# Mutations in a minibinder against probable U2 small nuclear ribonucleoprotein A'

Target, probable U2 small nuclear ribonucleoprotein A' from Strongyloidoidea: MVKLSEDIIFNGFSRINPCRQRELGLRNQTITEIADLGVTKDAYDCIDLTDNGITKIDNLPTLKNLKTLVMHDNRVRYISDDIGKKLPNLEVLMLTNNLLGELGDINPLAGCRKLRVLHLMGNPCSYNARYKLYLIYKIRSLRVLDFKMIRKKDRDDADALFKGKANLGNIKEFVKYSSMIQDVGEKIKIKTVMANIPKELEAELMLQLKNARSLTELDAIEKKLAAI

Starting binder, 89 residues: MSLEPLDLLDDSGQDTEEFEDFAYELAEIMADGGWEDFKAIRRRALKFAKKSKVPKSLTKQQYAELIIMQAYDISIALRDGLLKRRRRR

Computed backbone of the complex, before any changes:
Amino acid sequence: MVKLSEDIIFNGFSRINPCRQRELGLRNQTITEIADLGVTKDAYDCIDLTDNGITKIDNLPTLKNLKTLVMHDNRVRYISDDIGKKLPNLEVLMLTNNLLGELGDINPLAGCRKLRVLHLMGNPCSYNARYKLYLIYKIRSLRVLDFKMIRKKDRDDADALFKGKANLGNIKEFVKYSSMIQDVGEKIKIKTVMANIPKELEAELMLQLKNARSLTELDAIEKKLAAI
Amino acid sequence: MSLEPLDLLDDSGQDTEEFEDFAYELAEIMADGGWEDFKAIRRRALKFAKKSKVPKSLTKQQYAELIIMQAYDISIALRDGLLKRRRRR
């Protein structure tokens, strides 16, 4: 388990892909933390970090030419708030089979103004009943979600669901309602993570999980788990 | 105006389904080693675009490029076992 380094990057696989993009392949390098991508000199349109152990999309230099970031089969739970400033031309983000737990975890992606394609299938947040419409509403540039084109009807439905509820009170109440609908699925995912912690701490957090009534409360439990 | 992305998201269903089905077909070819034959991939996409009802906001070349981009995304997922093959025969 290693931090991404100059040596790993220098020995990466470089090619021109079918989309005529310059692609750097860094698959299956046991990377746990993004770092040192400045050494690429912003020369790549696509970086593939699939099948590593990366926990955060963070520590990015400014990569103006990067259009595609492939990160399937990692352990991402966190996306830095500055991702849109660091990757201003990002169009495609592939995060299938990661660990993004709550709909709010994707909020930094609204800063990626050119983000057209997003794949989050297999993340815990994808079990939220409002998953599809929330992402479509939150990320206005999005055209493809989970390998399916977004229809005009989907956009209209997202607007109808979220547009009149922008004030703080309406948003909180609306998120609470969605959490109650998906409650069983999200709680199952949290219980699965809890199986790997000490029994004493498990009992405390299980009680908090039993009493949780909102996505905010579930997020707090997940943050406590991540601190372990 | 913010209508251009919505113009690309045709809600008819039929033309979009044909786009998605062909993108998946092309992705299976890519996953089987077609990444090395870039010209053949593009030729297939252009041939499909020529016989398709392409939105007026797009050229046939732009439509073919969208197909290739979606096919590439799917091909990565197919090779990684994240999506299942549709065509077995």

The site has three regions. Binder helices 3 and 4 meet the target segment from R15 to R27. Helix 4 and the loop after it also cover target H72, M94, T96 and F147, while helices 1 and 2 lie along the basic target loop from R143 to R151. All structures and outcomes here are computed, and none has been measured. Mutations are in the binder, and each candidate is compared with the baseline, the best design up to that point.

(1) W35->F, in the loop before helix 3, leaves computed binding about the same. The tryptophan touches target R15 and P18, whereas the smaller ring reaches only P18. Its contact with R15 appears dispensable. The baseline stays.

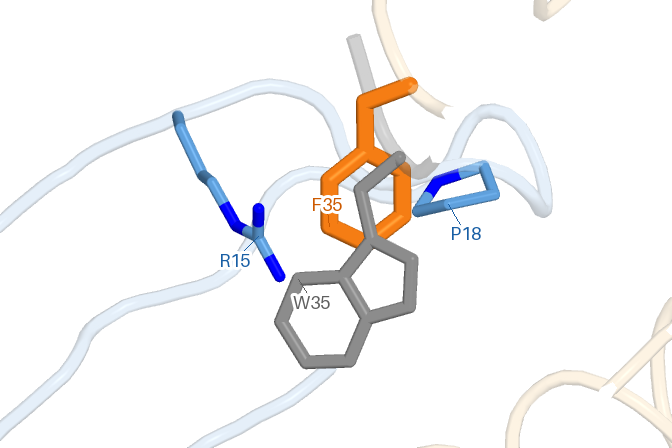
W35->F beside target R15 and P18, with the old side chain in gray, the new one in orange and target residues in blue. Each close-up shows one of several predicted models, with close polar atoms joined by dashes; a bond that most other predictions lack is treated as absent in the text.

(2) With L66->Q and Y72->L, both in helix 4, the candidate ranks far worse and is dropped. Y72 hydrogen-bonds to target R15 and E23 and rests against N17, P18 and C19. Leucine, lacking the ring and hydroxyl, keeps only P18 and C19. Position 66 goes from no stable contact to grazing target R116. The tyrosine is the likelier source of the loss, although the pair does not isolate it.

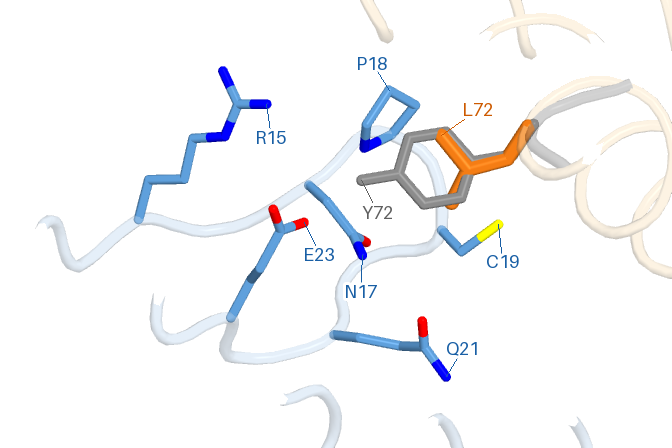
Y72->L with target R15, N17, P18, C19 and E23.

(3) E4->A in helix 1 makes no appreciable difference to the ranking. The glutamate has no lasting contact, and the alanine settles against target R116 without evident benefit. It is not kept.

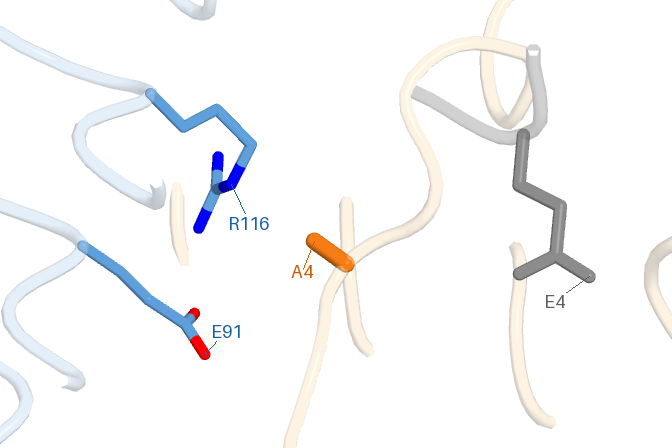
E4->A near target E91 and R116, with the old binder overlaid on the new pose.

(4) L8->A and L9->W, in helix 1, rank level with the baseline, which stands. W9 keeps the leucine's contact with target R143 and adds M149, which position 8 ceases to brush. Binder T16 and E20 lose target R151, including the E20 salt bridge, so gains and losses may cancel.

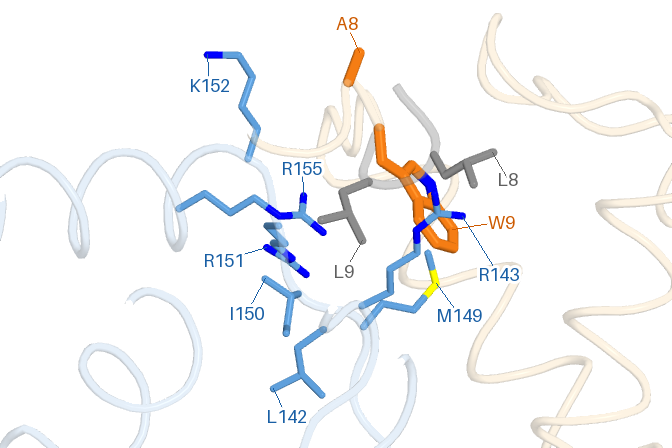
L8->A and L9->W along target R143, M149 and R151.

(5) Computed binding goes down sharply with A77->N in helix 4, and the mutation is discarded. The alanine methyl sits against target F147, but asparagine meets target H72 instead and the binder shifts. Binder Q70 gains a hydrogen bond to the F147 backbone, while T16 and E20 lose R151. A larger, polar group probably fits poorly beside the aromatic ring.

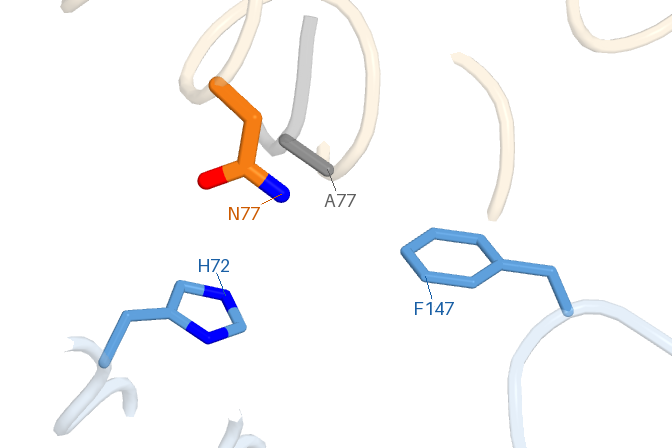
A77->N with target H72 and F147.

(6) Y72->K ranks far worse and is rejected. The prediction yields no reliable binding arrangement, so no new contacts can be assigned. Lysine could in principle pair with target E23, but it brings positive charge toward R15 and has no flat ring to lay against P18.

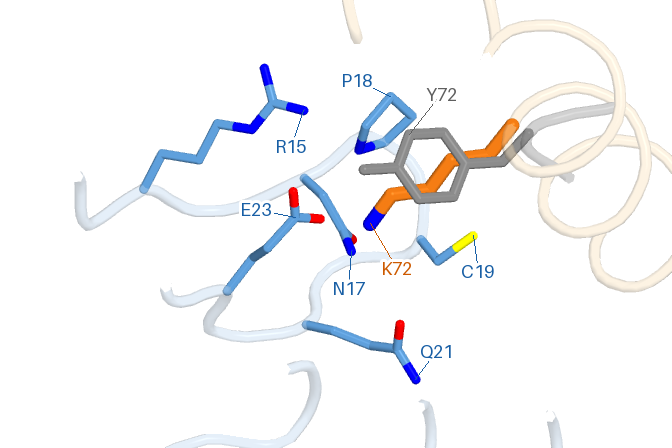
Y72->K, overlaid on the earlier design's pose, with target R15, N17, P18, C19 and E23.

(7) Y72->A also sends computed binding far down, leaving the baseline in place. Again the binder's placement is uncertain. Alanine removes the ring and hydroxyl without adding charge, which suggests that losing the tyrosine is damaging in itself.

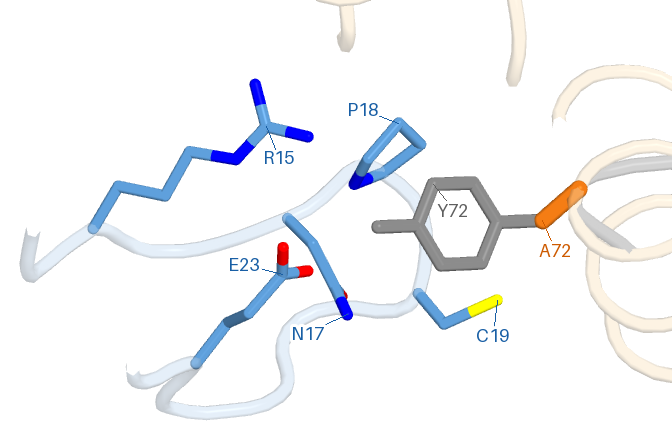
Y72->A with target R15, N17, P18, C19 and E23.

(8) With D73->Q in helix 4, computed binding goes up, and this candidate becomes the baseline. The aspartate touches only target M94. Glutamine lies across V92, M94 and V117 and hydrogen-bonds to H119, while binder L83 gains target M121. A longer, neutral side chain plausibly suits this largely nonpolar strand surface better than a short, charged one.

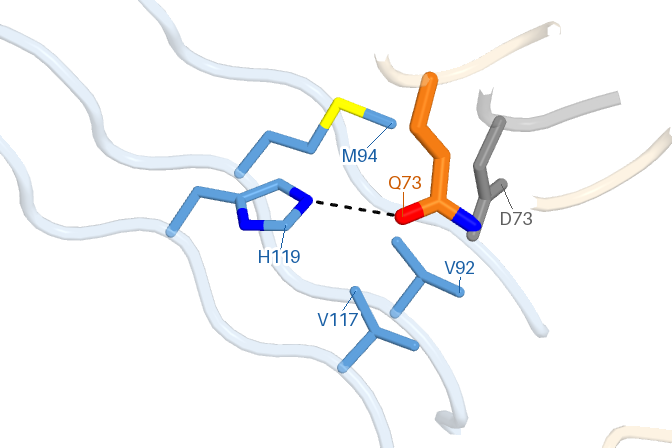
D73->Q with target V92, M94, V117 and H119.

(9) L6->W in helix 1 ranks about the same and is not adopted. The leucine touches target R143, and tryptophan extends this to R116, V144 and M149. Meanwhile, binder Y72 loses its hydrogen bond to R15 and L83 leaves M121, which may offset the added surface.

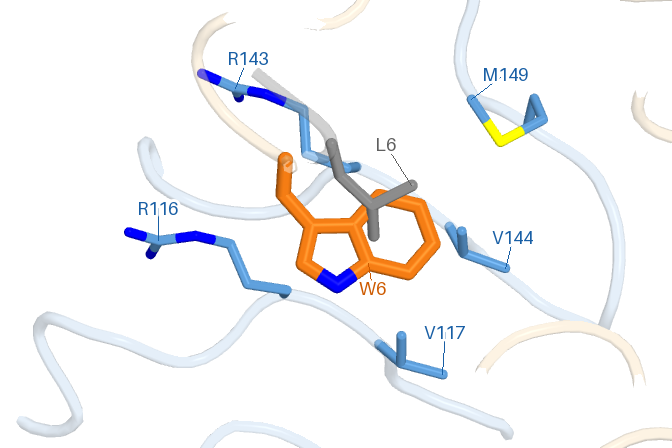
L6->W among target R116, R143, V144 and M149.

(10) L3->N and R86->D, in the loops at either end, rank worse and are dropped. L3 touches target E91 and R116 and hydrogen-bonds to E91 through its backbone, whereas N3 holds no stable contact. D86 removes a positive charge near target K148 but finds no partner. The cost cannot be assigned to either mutation.

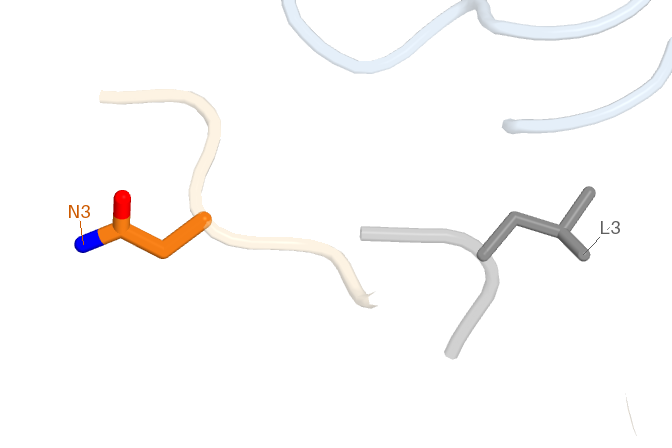
L3->N, with the old binder overlaid on the new pose and no target residue near enough to draw.

(11) Computed binding goes down with F38->W and R42->E in helix 3, so neither is kept. W38 touches target N17 and P18, as the phenylalanine does. R42 lies against target R20 despite their like charges, and E42 turns this into a salt bridge. The contacts look favorable and do not explain the decline.

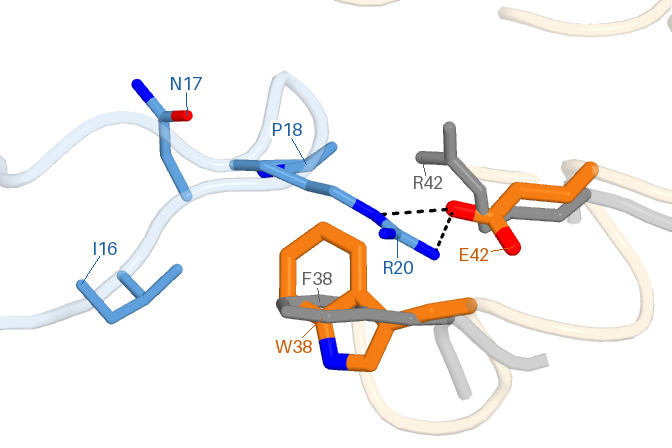
F38->W and R42->E with target N17, P18 and R20.

(12) E4->Q leaves the ranking essentially unchanged, and the baseline holds. In this baseline E4 rests against target R116, while glutamine only skims R116 and E91. As with alanine, the charge here seems to matter little.

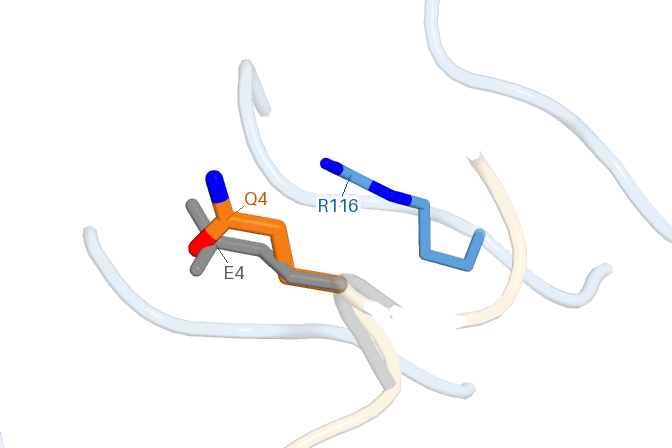
E4->Q beside target R116.

(13) L82->R, in the loop after helix 4, ranks worse and is set aside. The leucine touches target H72 and T96. Arginine keeps H72, gives up T96 and forms salt bridges with the target's D51 and D73. These may not repay the lost nonpolar contact and the cost of drawing charged groups out of water.

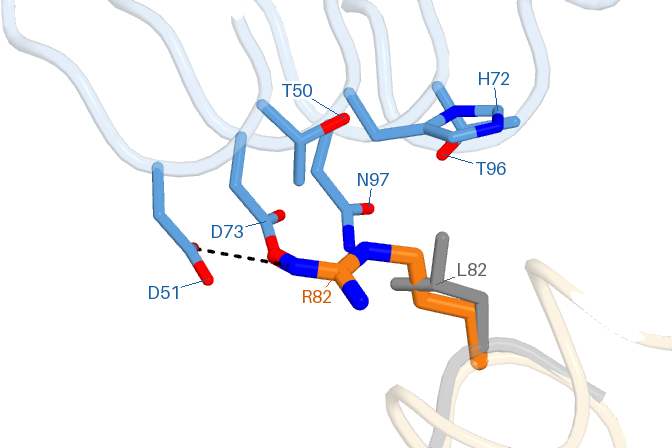
L82->R with target D51, H72, D73 and T96.

(14) Pairing E4->S with Y72->A produces a large fall in computed binding, and the pair is rejected. S4 trades target R116 for a faint contact with E91. A72 merely grazes C19, without the tyrosine's hydrogen bonds, and binder M69 also loses C19. Since Y72->A alone has a similar effect in candidate 7, it probably accounts for this result.

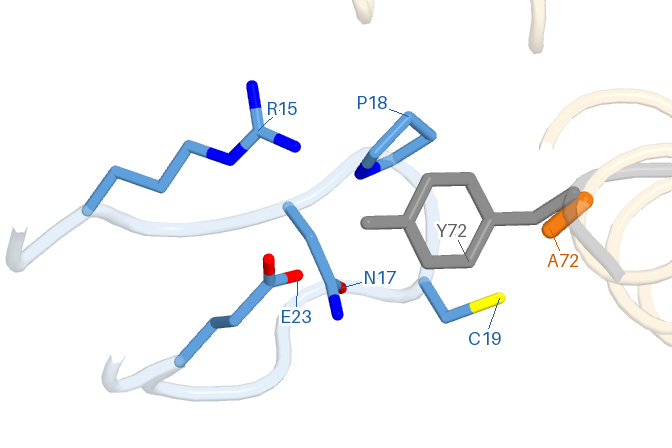
Y72->A with target R15, N17, P18, C19 and E23.

(15) Q70->S and Q73->D, in helix 4, rank far worse and are not carried forward. Position 70 loses its light contact with target F147, and the binder shifts. The restored aspartate touches M94, H119 and F147 but misses V92 and V117. It still hydrogen-bonds to H119, so that bond alone seems insufficient. The result agrees with a preference for glutamine at 73, though S70 may contribute.

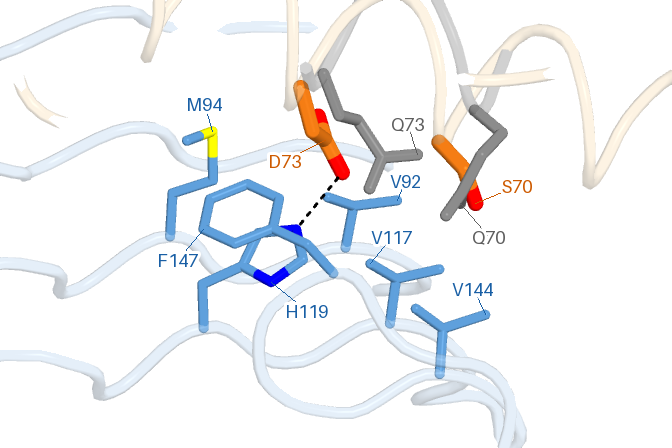
Q70->S and Q73->D with target V92, M94, V117, H119, V144 and F147.

(16) D10->F in helix 1 and L82->K in the last loop rank better, and both enter the baseline. D10 has no stable contact, whereas F10 nestles among target R143, I150, R151, K152 and R155, whose long side chains offer a ring nonpolar surface. Binder D11 gains a backbone hydrogen bond to K152. K82 forms a salt bridge with the target's D73 and, unlike arginine, retains T96, adding N97 as well. Either mutation, or both, could supply the gain.

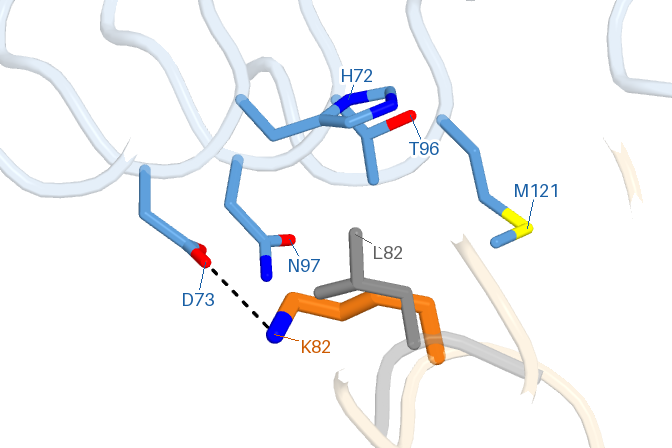
L82->K with target H72, D73, T96 and N97.

(17) Computed binding holds steady with L3->T near the N terminus and L46->E in helix 3, and neither is adopted. Binder positions 2 and 3 both lose target E91, while E4 gains R116 and L6 gains V144. Position 46 makes no stable contact in either form. The E91 contacts thus appear replaceable, and their loss may not explain candidate 10.

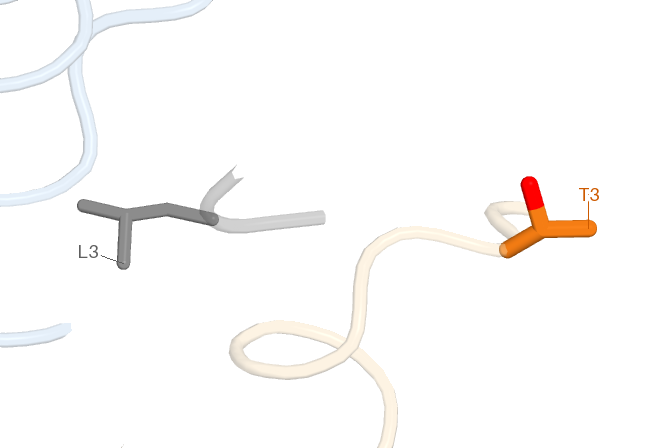
L3->T, with the old binder overlaid on the new pose and no target residue within drawing range.

(18) Q61->E and Q62->E in helix 4 rank about the same, so the baseline is retained. Neither position engages the target before or after, which probably explains why the added negative charge has little effect.

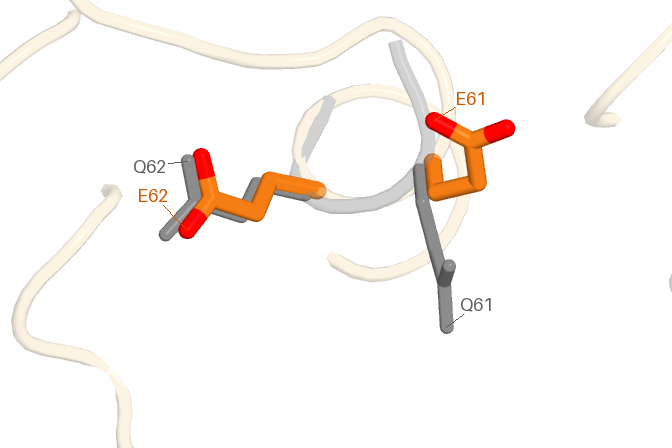
Q61->E and Q62->E, with no target residue close enough to show.

The best design is candidate 16, carrying D10->F, D73->Q and L82->K. It ranks far better than the start, and its interface is predicted with confidence.

Final binder: MSLEPLDLLFDSGQDTEEFEDFAYELAEIMADGGWEDFKAIRRRALKFAKKSKVPKSLTKQQYAELIIMQAYQISIALRDGKLKRRRRR

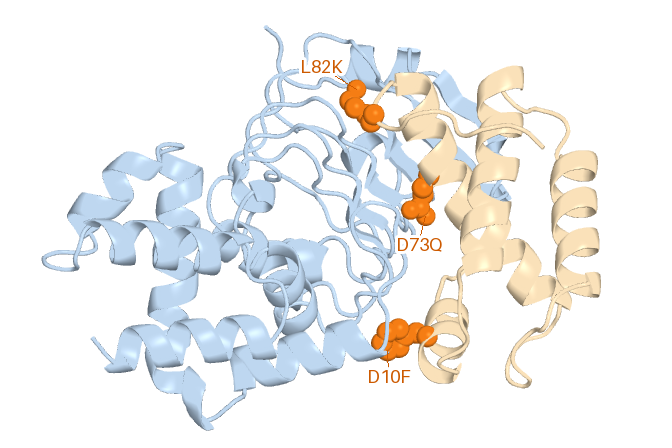
The final complex, with the target in pale blue, the binder in pale orange and side chains that differ from the start as orange spheres.

The predictions favor an interface centered on binder helix 4. Position 72 calls for tyrosine, with its ring against target N17, P18 and C19 and hydrogen bonds to R15 and E23. Position 73 prefers neutral glutamine, reaching target M94 and H119, and position 77 suits small, nonpolar alanine against target F147. On the flanks, they favor an aromatic ring at 10, against target R143 and I150 to R155, together with lysine at 82, beside target D73 and T96; the support is for that pair only.

The same predictions argue against leucine, lysine or alanine at 72, aspartate at 73, asparagine at 77 and arginine at 82, and against the pairs N3 with D86 and W38 with E42. Binder positions 4, 35, 61 and 62 tolerate the changes tried. Extra bulk at 6 or 9 brings no computed gain, and a new salt bridge does not by itself signal a better design.